Student: The target is the endolytic peptidoglycan transglycosylase RlpA, from bacteria, and the binder is a nanobody, each numbered sequentially along its chain.
Target sequence: MQHIQKGLLLSLCLLLAACSSRYDESHGGSWRGYSETGYASYYADRYHGKKTASGERYRNNLNSAAHMELPFGSMVRVTNLANGKSVVVKVNDRGAFKNGRIIDLSKSAFSTIGNIREGIIKVKIEVL
Starting nanobody: QVQLQESGGGLVQAGGSLRLSCAASGRTDSINAMGWFRQAPGKEREFVAAIRWSTGSTKYVDSVKGRFTISRDNSKNTVYLEMNSLKPEDTAVYYCGASEDAYGDIEREIAYDYWGQGTQVTVSS

The predicted pose of the binder on its target:
């Protein structure tokens, strides 16, 4: 049992490095099926009309998102884990997320699956 | 209404130093933050450092902490990026950005309203 646990820990470290490698290798368009659990927030109204990292302009009423690494143009299903509601968003921006946040949603996308007053919701994201 | 001009880029050996400057002109009284981003070949533009005008508060990407310093000219609308202990992975086009947003997340491109043309920094090994 001790040998198996030590082997599993070493294997986990290699898997984390391999996940990082597979993650890097999947950047070129092999992100299909990638999923992640974490927290989502949404854009403040003052960002409406401003230029995102992709060069597209952010619109409150369009279903878009910021993600740290997913390619621009990625279509992502975002599911609110508390209520099971989902929305599909296009990644067109980048963020510098902390404290378990993984995605910022456009106001319309967030409103589709949650209440704006919640501010932050727990989600699963899945690249389509 | 705001124009940004970067300068100070060039070729330097690893371990060397460079100082970038970004001068803002035009309606500069609307600026609340300025920052530096960089874009390496084949990569997306990434945040490097930023400073809020009102407080002098700064932010840095982790990979440059302790090596790069952002500062501003108190009498002019100019920011500087002092880059020390340069590494080949610092090679990129460096872009200056200016934000009118007093409350924006200065680590994100969406917070910036104006951009310079960029200046090349090349660090040889």
């Amino acid at each position: 049992m001790q040998h198996i646990q030590k082997g599993l820990l070493l294997s986990l470290c290699l898997l984390l490095a391999a996940c990082s490698s597979r993650y890097d290798e999947s950047h070129g368009g092999s992100w299909r099926g990638y999923s992640e659990t974490g927290y989502a927030s949404y854009y403040a109204d003052r960002y409406h009309g401003k230029k995102t990292a992709s060069g597209e302009r952010y619109r409150n009423n369009l279903n878009s998102a910021a993600h740290m690494e997913l390619p621009f143009g990625s279509m992502v299903r975002v599911t609110n884990l508390a209520n099971g509601k989902s929305v599909v968003v296009k990644v067109n921006d980048r963020g510098a997320f902390k404290n378990g946040r993984i995605i910022d949603l456009s106001k319309s996308a967030f409103s589709t699956i949650g209440n704006i007053r919640e501010g932050i919701i727990k989600v699963k994201i899945e690249v389509l | 209404q705001v124009q940004l001009q970067e300068s100070g880029g060039g070729l330097v050996q690893a371990g060397g130093s460079l100082r970038l400057s970004c001068a803002a002109s035009g309606r500069t009284d609307s600026i609340n933050a300025m920052g530096w981003f960089r874009q390496a070949p084949g990569k997306e533009r990434e945040f490097v450092a930023a400073i809020r005008w009102s407080t002098g508060s700064t932010k840095y990407v982790d990979s440059v902490k302790g090596r790069f310093t952002i500062s501003r000219d108190n009498s002019k609308n100019t920011v500087y990026l002092e880059m020390n202990s340069l590494k080949p992975e610092d090679t990129a086009v460096y872009y200056c950005g200016a934000s009118e947003d007093a409350y924006g997340d200065i680590e994100r491109e969406i917070a910036y309203d104006y951009w310079g043309q960029g200046t090349q920094v090349t660090v040889s090994s």
All structures and outcomes here are computed predictions; no binding has been measured. The first edit is Y103W, in the nanobody's CDR3 loop. How does swapping one aromatic residue for a larger one turn out?

Tutor: Y103W is predicted to impair binding severely, so the starting nanobody stays the template. Tyr103 makes only a light contact with the target's Arg46, and with Trp103 the model no longer settles on a reliable placement. Perhaps the larger ring system is hard to fit here, though so slight a contact doesn't explain so large a loss.

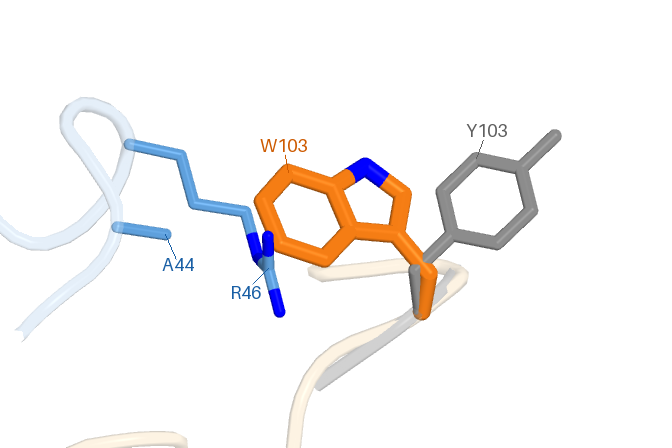
The Y103W variant laid onto the earlier design's pose, with the old side chain gray, the new one orange, and the target's Ala44 and Arg46 blue. In every panel, a dashed line is a polar contact in that particular model; the text counts only contacts that most of the models share.

Student: Next is I110N, further along CDR3. What happens when this greasy side chain becomes a polar one?

Tutor: The design is strongly disfavored by the calculation, and the template is unchanged. Ile110 nestles against the target's Tyr43, Tyr47, Lys50, Thr52 and Tyr58, a broad set of contacts for one side chain. With Asn110, no dependable pose emerges. A likely reason is that a polar amide gives up the hydrophobic contact that isoleucine offers those neighbors.

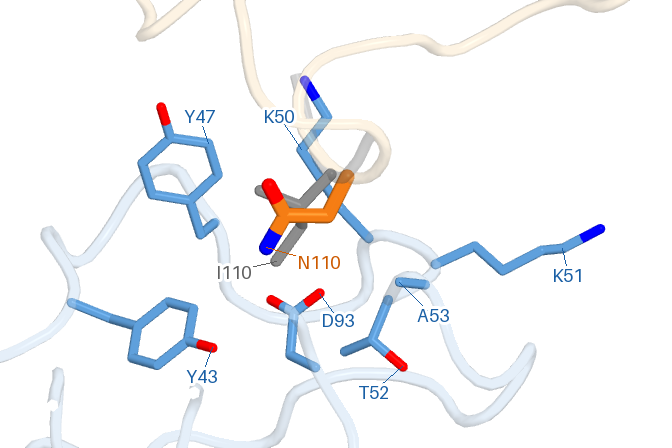
The I110N variant laid onto the earlier design's pose, with the target's Tyr43, Tyr47, Lys50, Lys51, Thr52, Ala53 and Asp93.

Student: D101N keeps nearly the same side-chain size in CDR3 but removes the negative charge. Does that matter?

Tutor: By the score it matters a great deal: D101N is far inferior to the template, which carries on as before. Asp101 forms a salt bridge with the target's Arg46. Asn101 is neutral and can't form one, and the model finds no trustworthy placement for the variant. Since the two side chains are so alike in size, the lost charge is the probable cause.

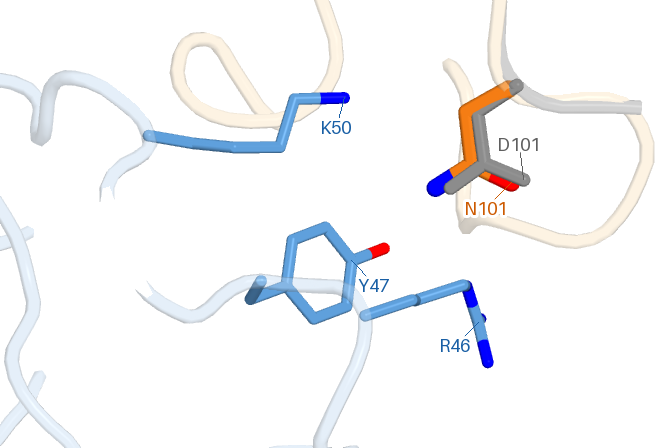
The D101N variant laid onto the earlier design's pose, with the target's Arg46, Tyr47 and Lys50.

Student: I106E does the reverse, putting a negative charge where CDR3 had a hydrophobic residue. How does it rank?

Tutor: It ranks higher, a plain improvement, and I106E becomes part of the template. Yet neither Ile106 nor Glu106 has a lasting contact with the target. The changes appear at neighboring CDR3 residues: Asp101 moves its salt bridge from the target's Arg46 to Lys50, while Asp105 gains a salt bridge with Arg46 and a side-chain hydrogen bond to Tyr47. An added negative charge may suit this positively charged part of the target, but the contacts show no direct role for Glu106.

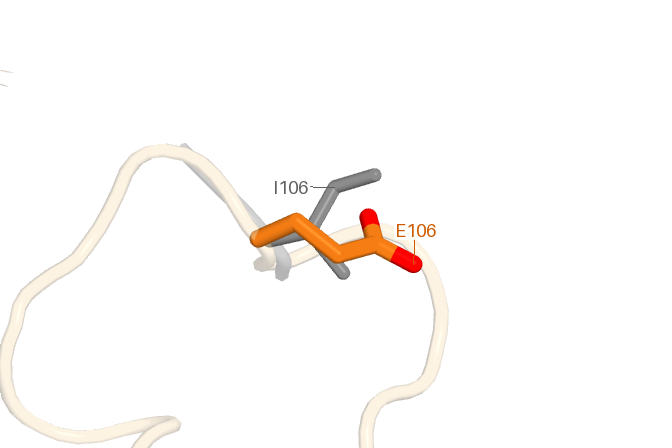
The I106E edit in close-up, with no target residue near enough to be drawn.

Student: With Glu106 in place, I110D returns to the position where asparagine was tried. Could a charged side chain do better there?

Tutor: No, I110D is predicted to weaken binding drastically, and the template keeps Ile110. That isoleucine still rests against the target's three tyrosines, Tyr43, Tyr47 and Tyr58, along with Lys50 and Thr52. Asp110 leaves the model without a credible pose. Lys50 might seem to invite a negative charge, but the probable cost is the loss of hydrophobic contact across the rest of the group.

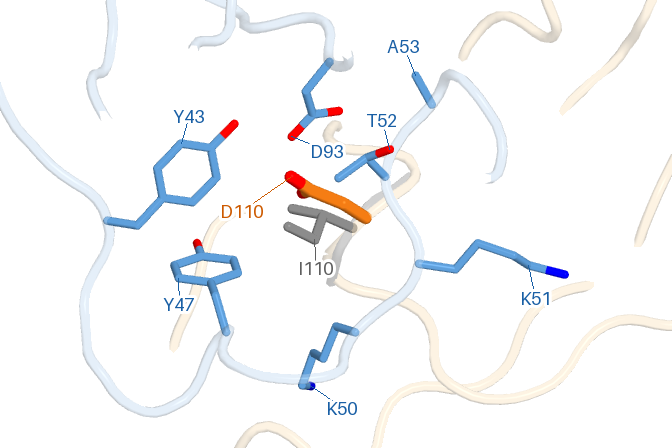
The I110D variant laid onto the earlier design's pose, with the target's Tyr43, Tyr47, Lys50, Lys51, Thr52, Ala53 and Asp93.

Student: R108E reverses a charge in the same loop. What does the calculation make of it?

Tutor: It heavily disfavors the edit, so Arg108 remains in the template. Arg108 forms salt bridges with the target's Asp93 and Asp104, and its side chain also hydrogen-bonds to the backbone of Arg94 and lies against Gly95. Glu108 would bring a negative charge to two aspartates, so repulsion is the likely problem. The model can't place this variant with any assurance.

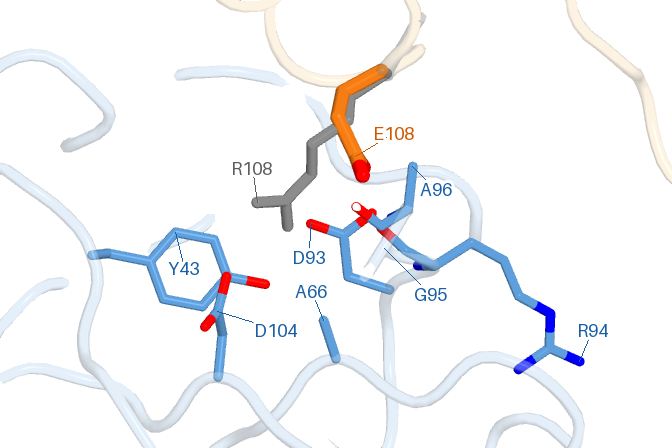
The R108E variant laid onto the earlier design's pose, with the target's Tyr43, Ala66, Asp93, Arg94, Gly95, Ala96 and Asp104.

Student: D101L goes back to Asp101, this time offering a hydrophobic side chain. Is that any better than asparagine was?

Tutor: It too is predicted to impair binding by a wide margin, and the template doesn't change. In this template Asp101 pairs with the target's Lys50 rather than Arg46. Leu101 can't form a salt bridge with either, and no convincing pose results. As with asparagine, the missing negative charge is the simplest explanation.

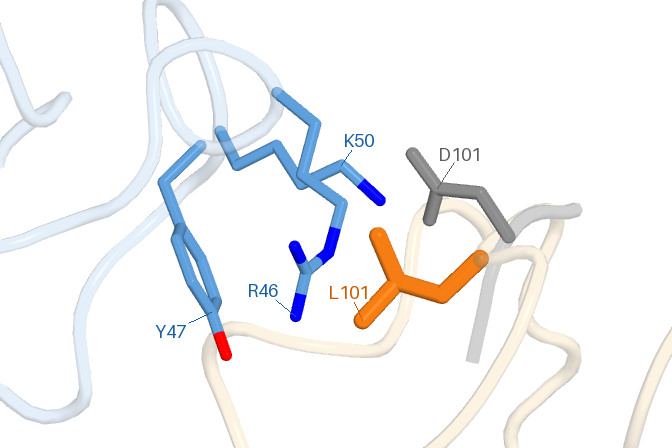
The D101L variant laid onto the earlier design's pose, with the target's Arg46, Tyr47 and Lys50.

Student: I110Y offers Ile110's neighbors an aromatic ring. Three of them are tyrosines, so might a fourth fit in?

Tutor: The score says not: I110Y is greatly inferior, and Ile110 stays in the template. The isoleucine already touches Tyr43, Tyr47, Lys50, Thr52 and Tyr58 on the target, whereas the tyrosine variant has no pose the model can trust. Tyrosine is bulkier and carries a polar hydroxyl, so the space that holds isoleucine may not accommodate it.

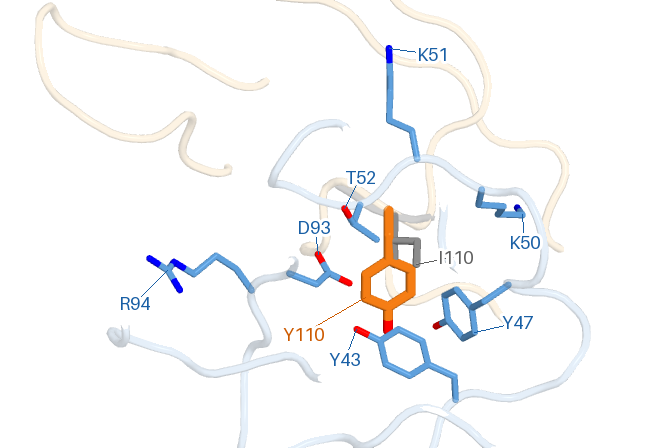
The I110Y variant laid onto the earlier design's pose, with the target's Tyr43, Tyr47, Lys50, Lys51, Thr52, Asp93 and Arg94.

Student: Y103G strips the side chain from the position where tryptophan was tried. What does the prediction show?

Tutor: Y103G ranks much lower, and Tyr103 is retained. In the current template, Tyr103 lies against the target's Arg46. Gly103 has no side chain to do that; instead its backbone hydrogen-bonds to the target's Ser41, in a pose that differs from the template's. Losing the aromatic side chain and gaining backbone flexibility may both contribute. Neither the larger ring nor its complete removal is tolerated in these predictions.

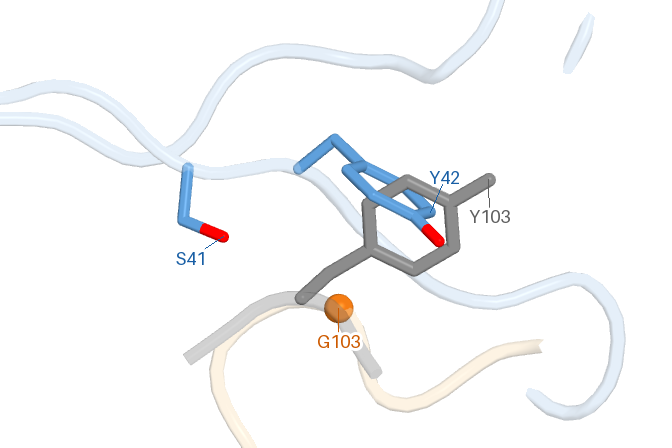
The old binder laid onto the new pose of Y103G, with the target's Ser41 and Tyr42.

Student: R108Y replaces Arg108 with a neutral aromatic residue. That avoids the repulsion suggested for glutamate, so does it hold up?

Tutor: It doesn't; binding is predicted to weaken greatly, and the template keeps its arginine. Tyr108 avoids a charge clash but can't replace the salt bridges to the target's Asp93 and Asp104. The model again fails to find a secure placement. Taken with R108E, this suggests that a positive charge is needed here, and that merely avoiding a negative one isn't enough.

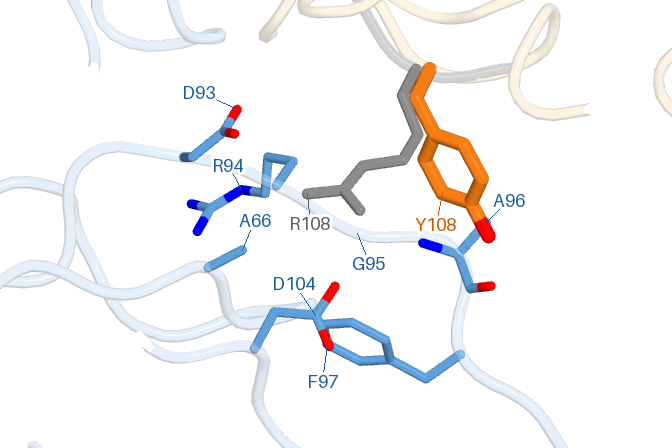
The R108Y variant laid onto the earlier design's pose, with the target's Ala66, Asp93, Arg94, Gly95, Ala96, Phe97 and Asp104.

Student: D101R completes a set at Asp101: neutral polar, hydrophobic, and now positive. Where does it land?

Tutor: It lands far below the template, which is left as it was. Asp101's salt bridge with the target's Lys50 can't survive the change, because Arg101 has the same sign as Lys50 and nearby Arg46. Repulsion is therefore a reasonable inference. Once more, the model offers no pose worth relying on.

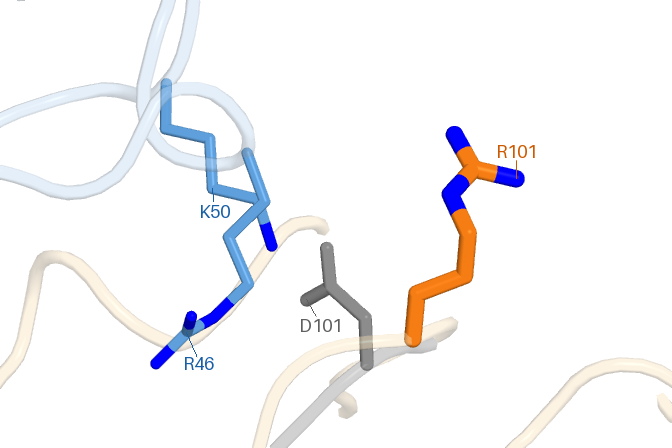
The D101R variant laid onto the earlier design's pose, with the target's Arg46 and Lys50.

Student: E109V turns to an untried CDR3 position, trading a charged side chain for a small hydrophobic one. Does it help?

Tutor: Yes, E109V is predicted to strengthen binding, a plain gain, and it joins I106E in the template. Glu109 rests against the target's Ala53, and Val109 touches the same residue. The contact partner hasn't changed, but its character has: valine is a better chemical match for alanine's methyl group than a charged carboxylate is. That is a plausible reason for the gain, not a proven one.

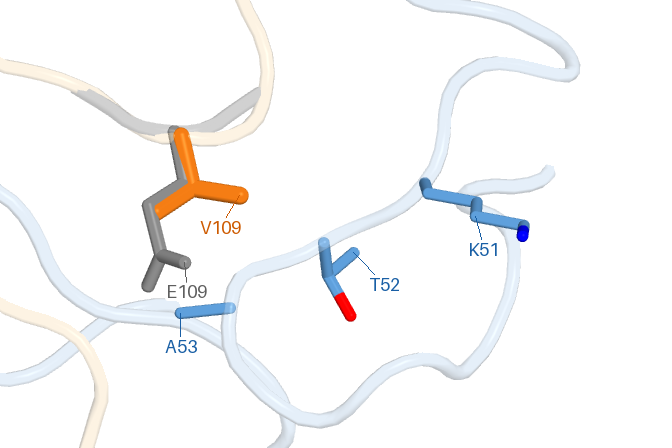
The E109V edit in close-up, with the target's Lys51, Thr52 and Ala53.

Student: If a hydrophobic residue suits this spot, V109L asks whether a larger one suits it better. Does it?

Tutor: V109L is inferior by the score, clearly though not drastically, so Val109 stays. Leu109 still touches the target's Ala53, but there are shifts elsewhere: Asp101's salt bridge moves from Lys50 back to Arg46, and Ile110 loses a contact with Lys51 that it has in the current template. Leucine's extra bulk may disturb the surrounding fit.

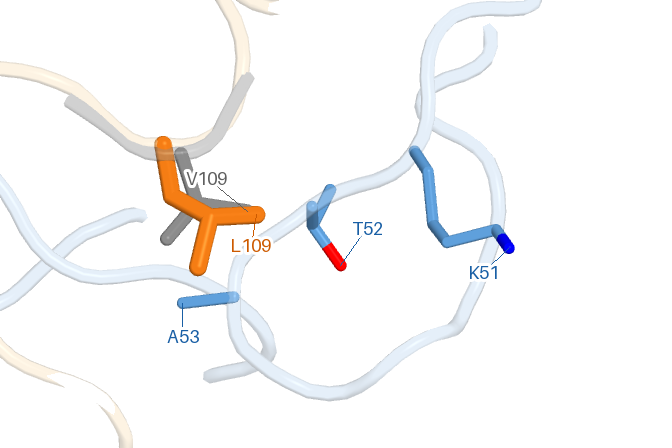
The V109L edit in close-up, with the target's Lys51, Thr52 and Ala53.

Student: I110M keeps Ile110's position hydrophobic, with a longer, unbranched side chain. Is that close enough to isoleucine?

Tutor: Apparently not: the calculation strongly disfavors I110M, and the template is unchanged. The surprise is how little the contacts differ. Met110 still meets the target's Tyr43, Tyr47, Lys50, Thr52 and Tyr58, losing only Lys51. That small difference doesn't account for so large a drop. Methionine's greater flexibility might carry a cost, but this is a tentative reading.

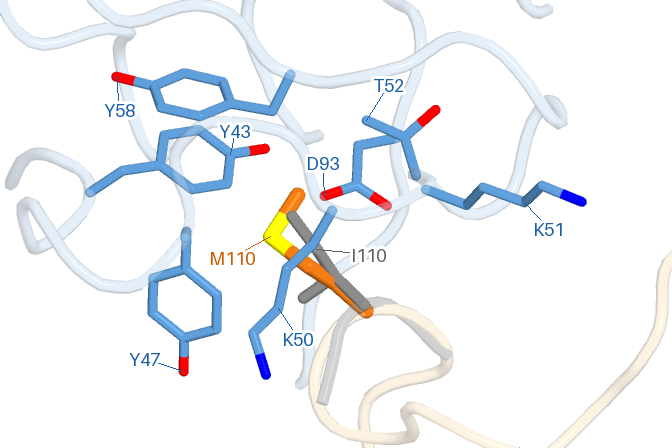
The I110M edit in close-up, with the target's Tyr43, Tyr47, Lys50, Lys51, Thr52, Tyr58 and Asp93.

Student: I110V keeps the branched shape but is one carbon smaller. How does this closer relative fare?

Tutor: I110V ranks lower, a plain loss but a milder one than methionine's, and Ile110 remains. Val110 keeps the target's Tyr47, Lys50 and Thr52 but no longer reaches Tyr43, Lys51 or Tyr58. The smaller side chain probably fills the site less completely. Comparing it with methionine shows that counting contact partners alone doesn't predict the ranking.

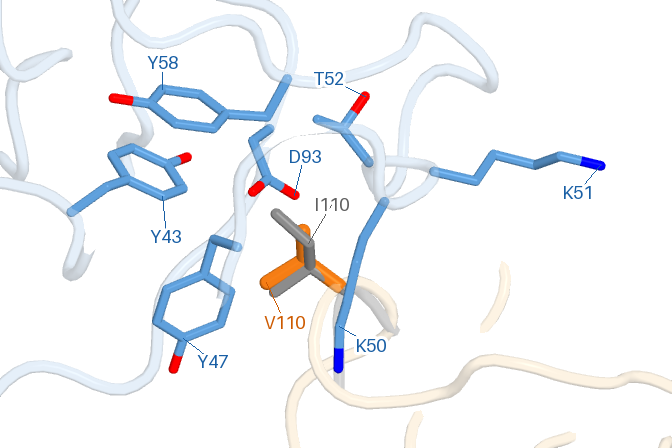
The I110V edit in close-up, with the target's Tyr43, Tyr47, Lys50, Lys51, Thr52, Tyr58 and Asp93.

Student: I110W goes to the other extreme, with the largest side chain of all. What is its outcome?

Tutor: It is predicted to impair binding severely, and the template stands. Ile110's contacts with the target's Tyr43, Tyr47, Lys50, Lys51, Thr52 and Tyr58 give way to a variant the model can't place convincingly. Trp110 is probably too bulky for the space, as tyrosine seemed to be.

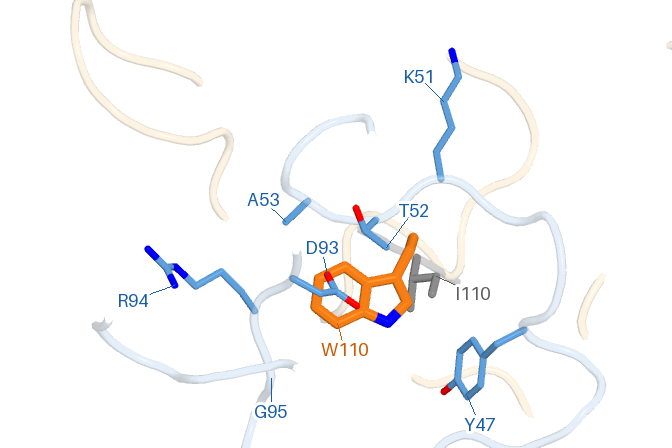
The I110W variant laid onto the earlier design's pose, with the target's Tyr47, Lys51, Thr52, Ala53, Asp93, Arg94 and Gly95.

Student: Which design is best overall, then?

Tutor: The best is the one carrying I106E and E109V, predicted to bind far more strongly than the starting nanobody, in a pose the model places with confidence.
Final nanobody: QVQLQESGGGLVQAGGSLRLSCAASGRTDSINAMGWFRQAPGKEREFVAAIRWSTGSTKYVDSVKGRFTISRDNSKNTVYLEMNSLKPEDTAVYYCGASEDAYGDEERVIAYDYWGQGTQVTVSS

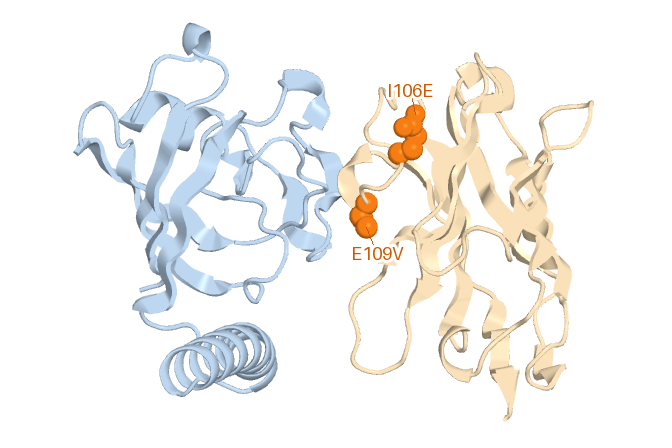
The whole final complex, with the target pale blue, the nanobody pale orange, and the side chains that differ from the start shown as orange spheres.

Student: What does this target want from a binder?

Tutor: The predictions favor a CDR3 that matches charge at its edges and fits a compact hydrophobic side chain between them. At position 110, isoleucine is preferred over everything tried: polar, charged, aromatic, flexible or smaller. Position 101 calls for aspartate, facing the target's Arg46 and Lys50; neutral and positive replacements both fail. Position 108 calls for arginine, facing Asp93 and Asp104, and neither glutamate nor tyrosine can stand in.

At position 109, a small hydrophobic residue beside Ala53 is favored: valine ranks above both glutamate and leucine. Tyrosine is the best of the three residues seen at position 103, though its modest contact leaves the reason unclear. Glutamate is favored over isoleucine at position 106, also without a direct contact to explain it.

Asp105, Glu107 and Asp113 in CDR3, and Glu44 in the framework, also touch the target in the final model, but no edit tests them. What to avoid is clearer: losing or reversing the charge at 101 or 108, and putting polar or oversized side chains at 110.